# Reading a nanobody interface, one mutant at a time

The target is a response regulator receiver domain, a fold typical of two-component signalling. The site spans helix faces around its residues 63–70, 86–95 and 112–117, with neighbouring loops and a strand.

Target: MKVWAATRDSQVIDLLNTAIRMRWPNSGSLIVPDISDQEAPSQIKGCDLAIVDTCLDIVDANEIIHQIRRDSEVPVLALSNSKGDQGVTARALANGADDYIFKPVEIIELIFHIEAVAGIKHSARG

Starting nanobody: DVQLVESGGGSVQAGGSLRLSCAASGRTSGIRVMAWFRQAPGKEREFVVAIFIRSGGTSYADSVKGRFTISVDNAKDTVYLQMNSLKPEDTAVYYCAAVVRPPGTLRTFRYWGLGTQVTVSS

Here is the predicted structure of the unmutated complex.
Amino acid sequence: MKVWAATRDSQVIDLLNTAIRMRWPNSGSLIVPDISDQEAPSQIKGCDLAIVDTCLDIVDANEIIHQIRRDSEVPVLALSNSKGDQGVTARALANGADDYIFKPVEIIELIFHIEAVAGIKHSARG
Amino acid sequence: DVQLVESGGGSVQAGGSLRLSCAASGRTSGIRVMAWFRQAPGKEREFVVAIFIRSGGTSYADSVKGRFTISVDNAKDTVYLQMNSLKPEDTAVYYCAAVVRPPGTLRTFRYWGLGTQVTVSS
């Protein structure tokens, strides 16, 4: 399992590292890109899953999701800060996210969603 | 399977208004999100607005905030886009999109309409 995660949230990064090590101890890896570089779509080649944190403060998460979906079939899981901002969640899904989860994230919930989303074949893009 | 049919496009003078409709049919019970995108000649398709059907949670592109309003008729599986204070730069083909997650699955499907032309003259 090779996961690409666009986030600056150190708690999310630590949780992802723990989850991947627990579930895929021999074959798991996590890439956390430099979001300011804006070369995210080129870094995603060969990844099984992209995770995009919708709470980015420098780069529009929805633009990242859109670019990934335009150029790749890699599954996308969106992270959102709360249930209260359903508009942000709706836009993430519209731009190409396959599912979403809300922070704070429990590790078992995270592993479940990673497995479920990484196993999804994409709907045909038009 | 979900089918989307847009209507309400046309030609209008700058400052005018149009109302677009998108009717969803087929297996509509799994629709989570309805959205509008647009594509001007020679440009990439761009996001206009999305709405989470059950909660009404909405996100607009900055270029249309305050001028465009999305609304939902859940009884008819239809969304509307009220476009006010139209500008020549709003000229595009407007596409409806639906994000669907069928009951009992984690799979997400995305469906698109064929689009409706909006032309705004100076």
């Amino acid at each position: 399992m090779k996961v690409w995660a666009a986030t600056r949230d150190s708690q999310v990064i630590d949780l992802l590292n723990t989850a991947i090590r627990m579930r895929w101890p021999n074959s798991g890896s996590l890439i956390v890109p430099d979001i300011s570089d804006q070369e995210a779509p080129s870094q995603i080649k060969g990844c099984d899953l992209a995770i995009v944190d919708t709470c980015l403060d420098i780069v529009d998460a929805n633009e990242i999701i859109h670019q990934i979906r335009r150029d790749s079939e890699v599954p996308v899981l969106a992270l959102s800060n709360s249930k209260g901002d359903q508009g942000v969640t709706a836009r993430a899904l519209a731009n190409g996210a396959d599912d979403y989860i809300f922070k704070p994230v429990e590790i078992i919930e995270l592993i479940f969603h990673i497995e479920a989303v990484a196993g999804i074949k994409h709907s045909a893009r038009g | 399977d979900v089918q989307l049919v847009e209507s309400g496009g046309g030609s209008v003078q700058a400052g005018g208004s149009l109302r677009l409709s998108c009717a969803a049919s087929g297996r509509t019970s799994g629709i989570r999100v309805m959205a509008w995108f647009r594509q001007a000649p020679g440009k990439e398709r761009e996001f206009v607005v999305a709405i989470f059907i059950r909660s009404g949670g909405t996100s607009y592109a900055d270029s249309v905030k305050g001028r465009f309003t999305i609304s939902v008729d859940n009884a008819k599986d239809t969304v509307y886009l009220q476009m006010n204070s139209l500008k020549p730069e709003d000229t595009a083909v407007y596409y409806c999109a639906a994000v669907v997650r069928p009951p009992g699955t984690l799979r997400t499907f995305r469906y698109w309409g064929l689009g409706t032309q909006v032309t705004v003259s100076s």

Numbering is sequential along each chain, not by an antibody scheme. All structures and binding effects here are model predictions, and experiments could disagree. Each mutant is built on, and compared with, the best design so far: the incumbent.

## 1. Arg32→Met

The binder's CDR1 Arg32 forms a salt bridge with target Asp99 and hydrogen-bonds to target Tyr100. Does Arg32→Met improve or worsen binding?

Prediction: It improves it, and becomes the incumbent.

Met32 only grazes target Leu93 and Tyr100, so the contacts don't explain the gain. Possibly the arginine's bonds did not repay the cost of stripping water from its charge.

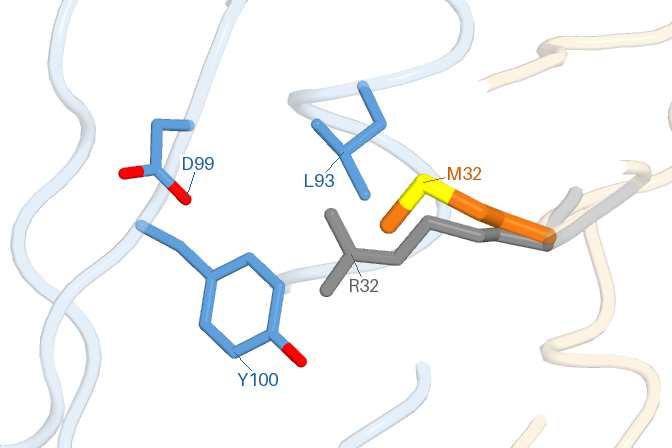
Arg32→Met near target Leu93, Asp99 and Tyr100, with the old side chain gray, the new one orange and target residues blue. These views use one predicted model apiece and draw its polar contacts as dashes; the text counts only contacts that most of the models share.

## 2. Leu106→Lys

The binder's CDR3 Leu106 rests against target Ala116 and Ile120. Gain, loss or no change from Leu106→Lys?

Prediction: Essentially no change; the incumbent stays.

Lys106 keeps the Ala116 contact but leaves Ile120. Its hydrocarbon stem may stand in for leucine while its charge stays in water.

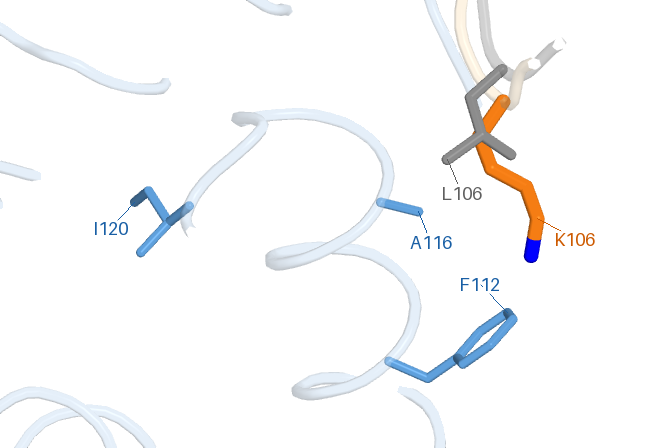
Leu106→Lys beside target Phe112, Ala116 and Ile120.

## 3. Arg101→Val

The binder's CDR3 Arg101 pairs with target Asp99 and hydrogen-bonds to the backbone of target Asp98. Is Arg101→Val neutral for binding?

Prediction: No, it's detrimental, and is dropped.

Val101 makes no lasting target contact, though binder Arg107 gains a hydrogen bond to target Ser123. A short, nonpolar side chain presumably cannot replace arginine's reach and charge at this acidic patch.

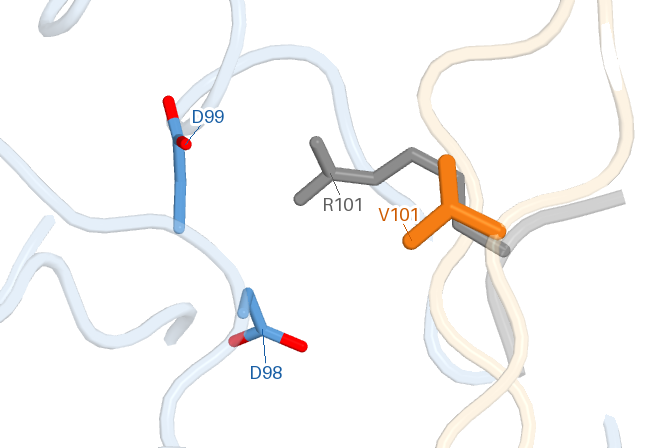
Arg101→Val near target Asp98 and Asp99.

## 4. Val33→Asp

The binder's CDR1 Val33 nestles against target Ala90 and Leu93. Can you tell whether Val33→Asp helps or hurts binding?

Prediction: It hurts badly, and the incumbent stays.

The mutant has no reliable docked position. A carboxylate on this hydrophobic helix face would probably lose its water without finding a partner.

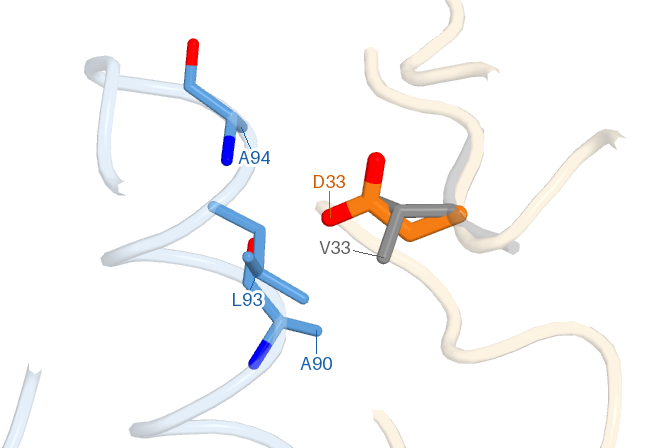
Val33→Asp, laid onto the earlier design's pose, by target Ala90, Leu93 and Ala94.

## 5. Val99→Leu

The binder's CDR3 Val99 touches target Leu93. Gain, loss or no change from Val99→Leu?

Prediction: A large loss; valine stays.

The modelled binding mode becomes uncertain. Both side chains are hydrophobic, so shape is the likely problem: leucine is longer and branches farther out, which a snug space may not allow.

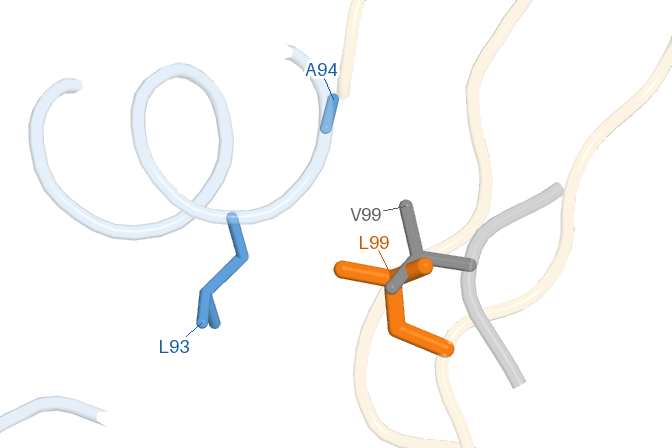
Val99→Leu next to target Leu93 and Ala94.

## 6. Phe52→Asp

The binder's CDR2 Phe52 lies against target Gln86, Thr89, Ala90, Leu93 and Tyr100. Is Phe52→Asp a neutral change?

Prediction: No, it's beneficial, and joins Met32 in the incumbent.

Asp52 contacts only Gln86, which binder Ser55 now also leans on. Binder Arg107 gains a hydrogen bond to the target's Glu73 backbone, though it nears the like-charged target Arg69. Binder Arg110 loses its bond to the target's Ala97 backbone. Removing the ring may let the nanobody settle differently, but the contacts offer no clear explanation.

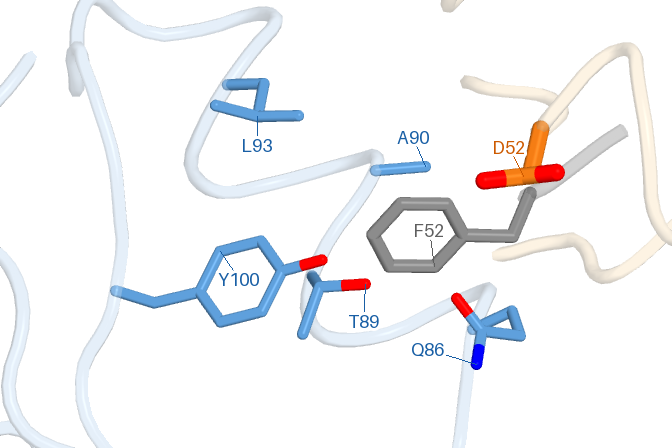
Phe52→Asp among target Gln86, Thr89, Ala90, Leu93 and Tyr100.

## 7. Ser59→Leu + Arg110→Ala

The binder's CDR2 Ser59 sits against target Gly87 and Arg91. Its CDR3 Arg110 hydrogen-bonds to the target's Leu93 backbone, covers Gly96 and lies near Arg69. Does Ser59→Leu + Arg110→Ala improve or worsen binding?

Prediction: It worsens it greatly; neither swap is kept.

No dependable complex emerges. Leucine may crowd the helix, and alanine cannot make arginine's side-chain hydrogen bond, but the two effects cannot be separated here.

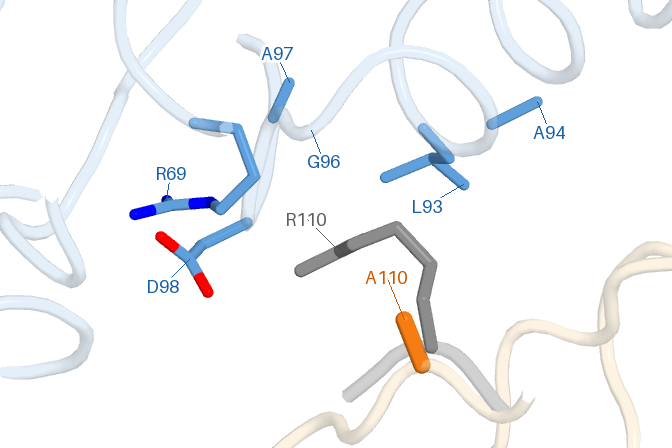
Arg110→Ala, laid onto the earlier design's pose, near target Arg69, Leu93 and Gly96.

## 8. Gly57→Leu

The binder's CDR2 Gly57 just brushes target Gln86 and Gly87. Gain, loss or no change from Gly57→Leu?

Prediction: Loss; glycine stays.

Leu57 presses against Gln86, and binder Arg110 gains bonds to the target backbone at Gly96 and Ala97. However, binder Phe37 leaves target Asn95, and binder Arg107 moves off target Glu73 and Arg69. These distant changes suggest that the added bulk shifts the whole nanobody.

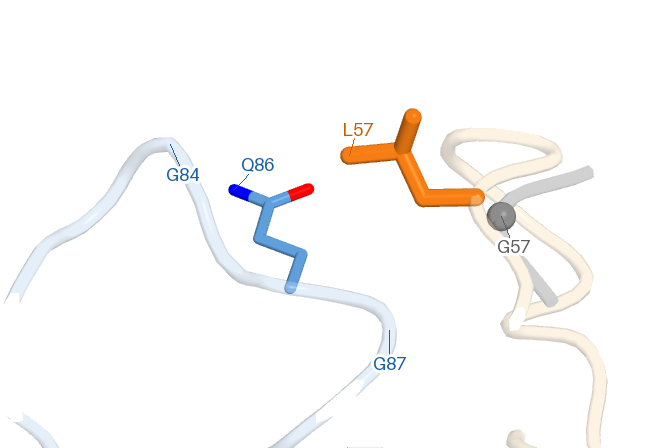
Gly57→Leu beside target Gly84, Gln86 and Gly87.

## 9. Ser59→Leu + Leu106→Met

Binder Ser59 meets target Gly87 and Arg91, while binder Leu106 meets target Ala116. Is Ser59→Leu + Leu106→Met neutral?

Prediction: No, it's strongly detrimental, and is discarded.

The mutant cannot be placed with confidence. Leu59 is the likelier cause, since it also appears in mutant 7 and position 106 tolerates lysine, but neither mutant isolates it.

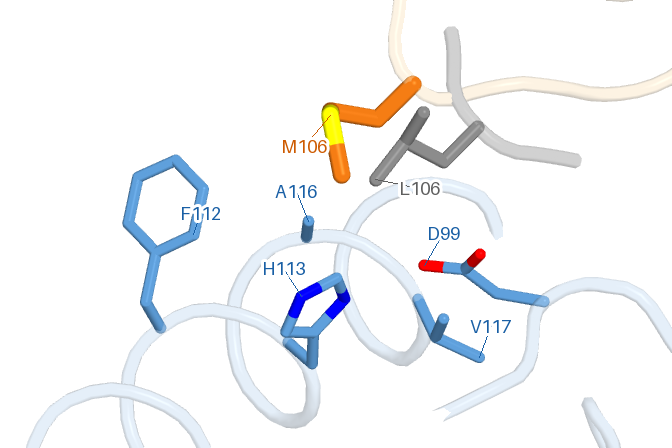
Leu106→Met near target Phe112, His113, Ala116 and Val117.

## 10. Leu106→Lys

With Asp52 now in the binder, its Leu106 touches only target Ala116. Can you tell whether Leu106→Lys improves or worsens binding in this setting?

Prediction: Neither; it looks neutral, so leucine stays.

Lys106 forms a salt bridge with target Asp99 and lies along Ala116 and Val117. The new ion pair may only just offset the cost of partly burying the charges.

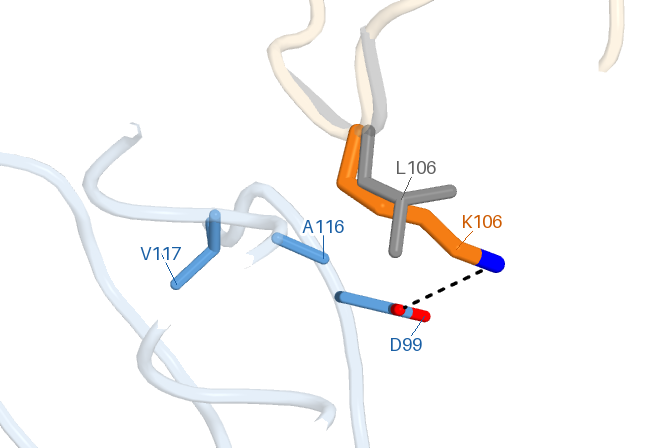
Leu106→Lys with target Asp99, Ala116 and Val117.

## 11. Val99→Leu + Leu106→Ala

In the binder's CDR3, Val99 contacts target Leu93 and Leu106 contacts target Ala116. Gain, loss or no change from Val99→Leu + Leu106→Ala?

Prediction: A large loss; the incumbent stands.

Leu99 touches target Leu93 and Ala94, while Ala106 scarcely reaches target Ile120. Binder Phe37, Arg107 and Thr108 lose their holds on target Asn95, Pro75 and Ala97, respectively. Given mutant 5, Leu99 could account for this by wedging the surfaces apart; alanine's share is unknown.

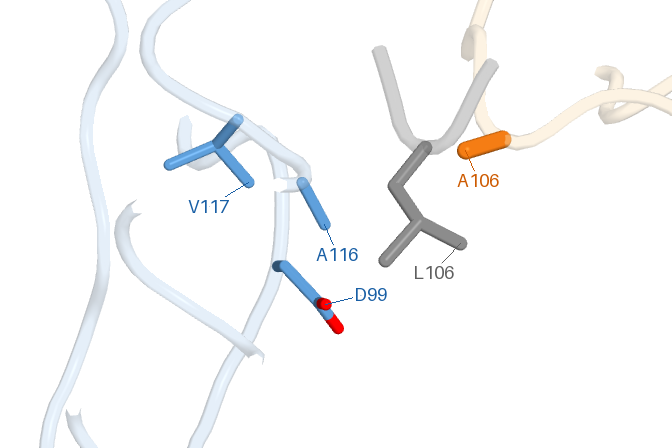
Leu106→Ala near target Asp99, Ala116 and Val117.

## 12. Arg110→Phe

Binder Arg110 bonds to the target's Leu93 backbone and lies over Gly96, close to the positive Arg69. Is Arg110→Phe neutral for binding?

Prediction: No, it's highly detrimental; arginine stays.

No convincing binding arrangement is found. The backbone carbonyls at this helix end probably need a hydrogen-bond donor, which neither phenylalanine nor mutant 7's alanine supplies. That seems to outweigh any relief from charge repulsion.

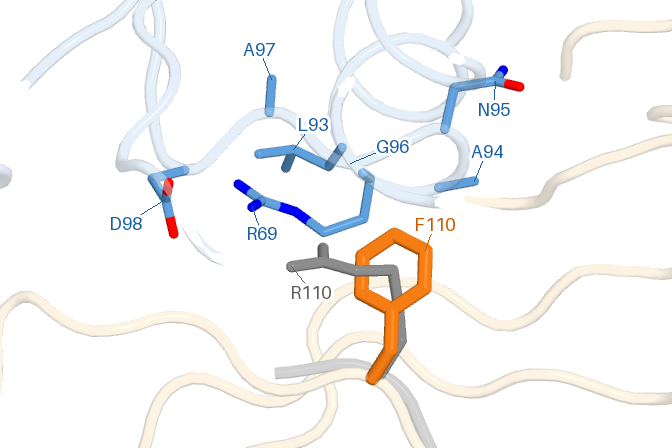
Arg110→Phe, laid onto the earlier design's pose, by target Arg69, Leu93, Ala94 and Gly96.

## 13. Thr108→Phe

The binder's CDR3 Thr108 hydrogen-bonds to target Asp98 and the target's Ala97 backbone. Does Thr108→Phe improve or worsen binding?

Prediction: It worsens it, and is not kept.

Phe108 lies against target Leu93, Asp98 and Asp99 without those bonds. Binder Arg101 and Arg107 also lose bonds to the target backbone. New contacts from binder Arg107 to target Ile120 and binder Arg110 to target Gly96 apparently cannot make up for the disrupted polar network.

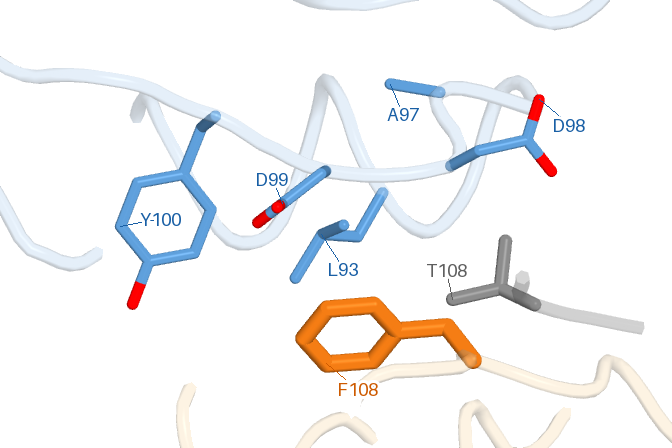
Thr108→Phe among target Leu93, Ala97, Asp98 and Asp99.

## 14. Leu106→Tyr + Phe109→Lys

In the binder's CDR3, Leu106 rests on target Ala116, while Phe109 has no persistent target contact. Gain, loss or no change from Leu106→Tyr + Phe109→Lys?

Prediction: Gain; both swaps enter the incumbent.

Tyr106 spans target Ala116 and Val117, and Lys109 stays clear of the target. The ring may cover this hydrophobic patch better than leucine or lysine, or Lys109 may help indirectly through the loop. Neither swap can be credited alone.

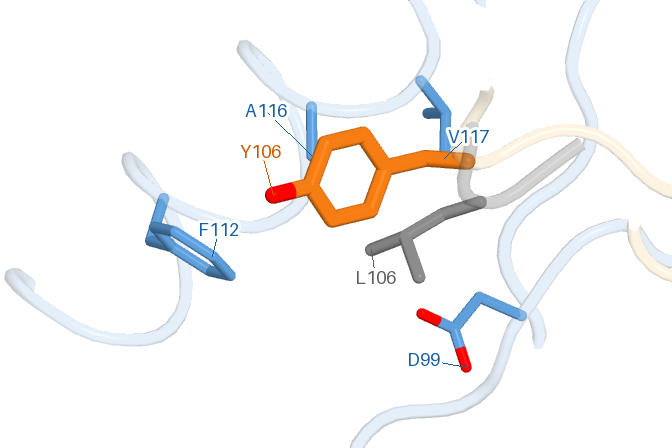
Leu106→Tyr near target Asp99, Phe112, Ala116 and Val117.

## 15. Thr105→Ser

The binder's CDR3 Thr105 makes no sustained contact with the target. Is Thr105→Ser a neutral change?

Prediction: Yes, about neutral; threonine stays.

Ser105 does not engage the target either, so the missing methyl group probably matters little.

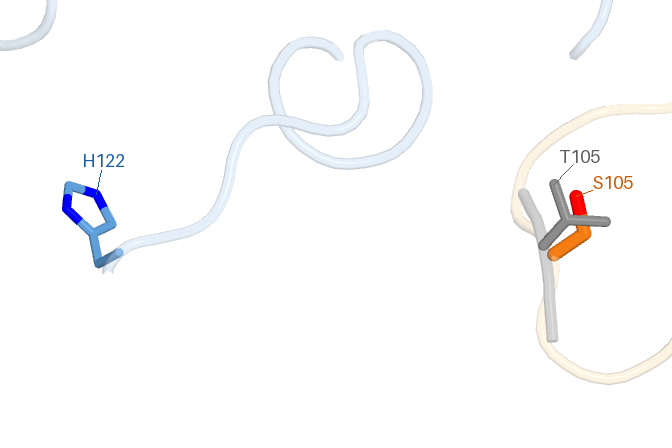
Thr105→Ser near target His122.

## What this target wants

The overall best is mutant 14, carrying Arg32→Met + Phe52→Asp + Leu106→Tyr + Phe109→Lys. It is predicted to bind far better than the start, with a confidently modelled interface.

Final nanobody: DVQLVESGGGSVQAGGSLRLSCAASGRTSGIMVMAWFRQAPGKEREFVVAIDIRSGGTSYADSVKGRFTISVDNAKDTVYLQMNSLKPEDTAVYYCAAVVRPPGTYRTKRYWGLGTQVTVSS

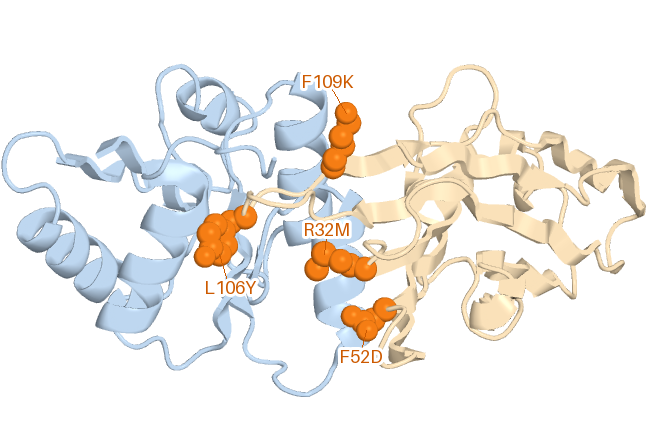
The final complex, with the target pale blue, the binder pale orange and side chains that differ from the start as orange spheres.

The predictions favor compact hydrophobic side chains, binder Val33 and Val99, against the target's Ala90–Leu93 helix face. Binder Phe37, Phe47 and Ala50 line the same helix, and binder Glu44 pairs with target Arg70, though these go untested.

Along target residues 93–99, the predictions favor hydrogen-bond donors: binder Arg101 for Asp98 and Asp99, Thr108 for Ala97 and Asp98, and Arg110 for the backbone at the helix end. Binder Arg107 also pairs with target Asp98.

Binder position 106 is more accommodating, with tyrosine over target Ala116 and Val117 favored when accompanied by Lys109. In the binder, methionine is preferred to arginine at 32 and aspartate to phenylalanine at 52, despite their sparser contacts.

The predictions argue against a negative charge at binder position 33, nonpolar replacements at 101, 108 and 110, and extra bulk at 57, 99 and probably 59.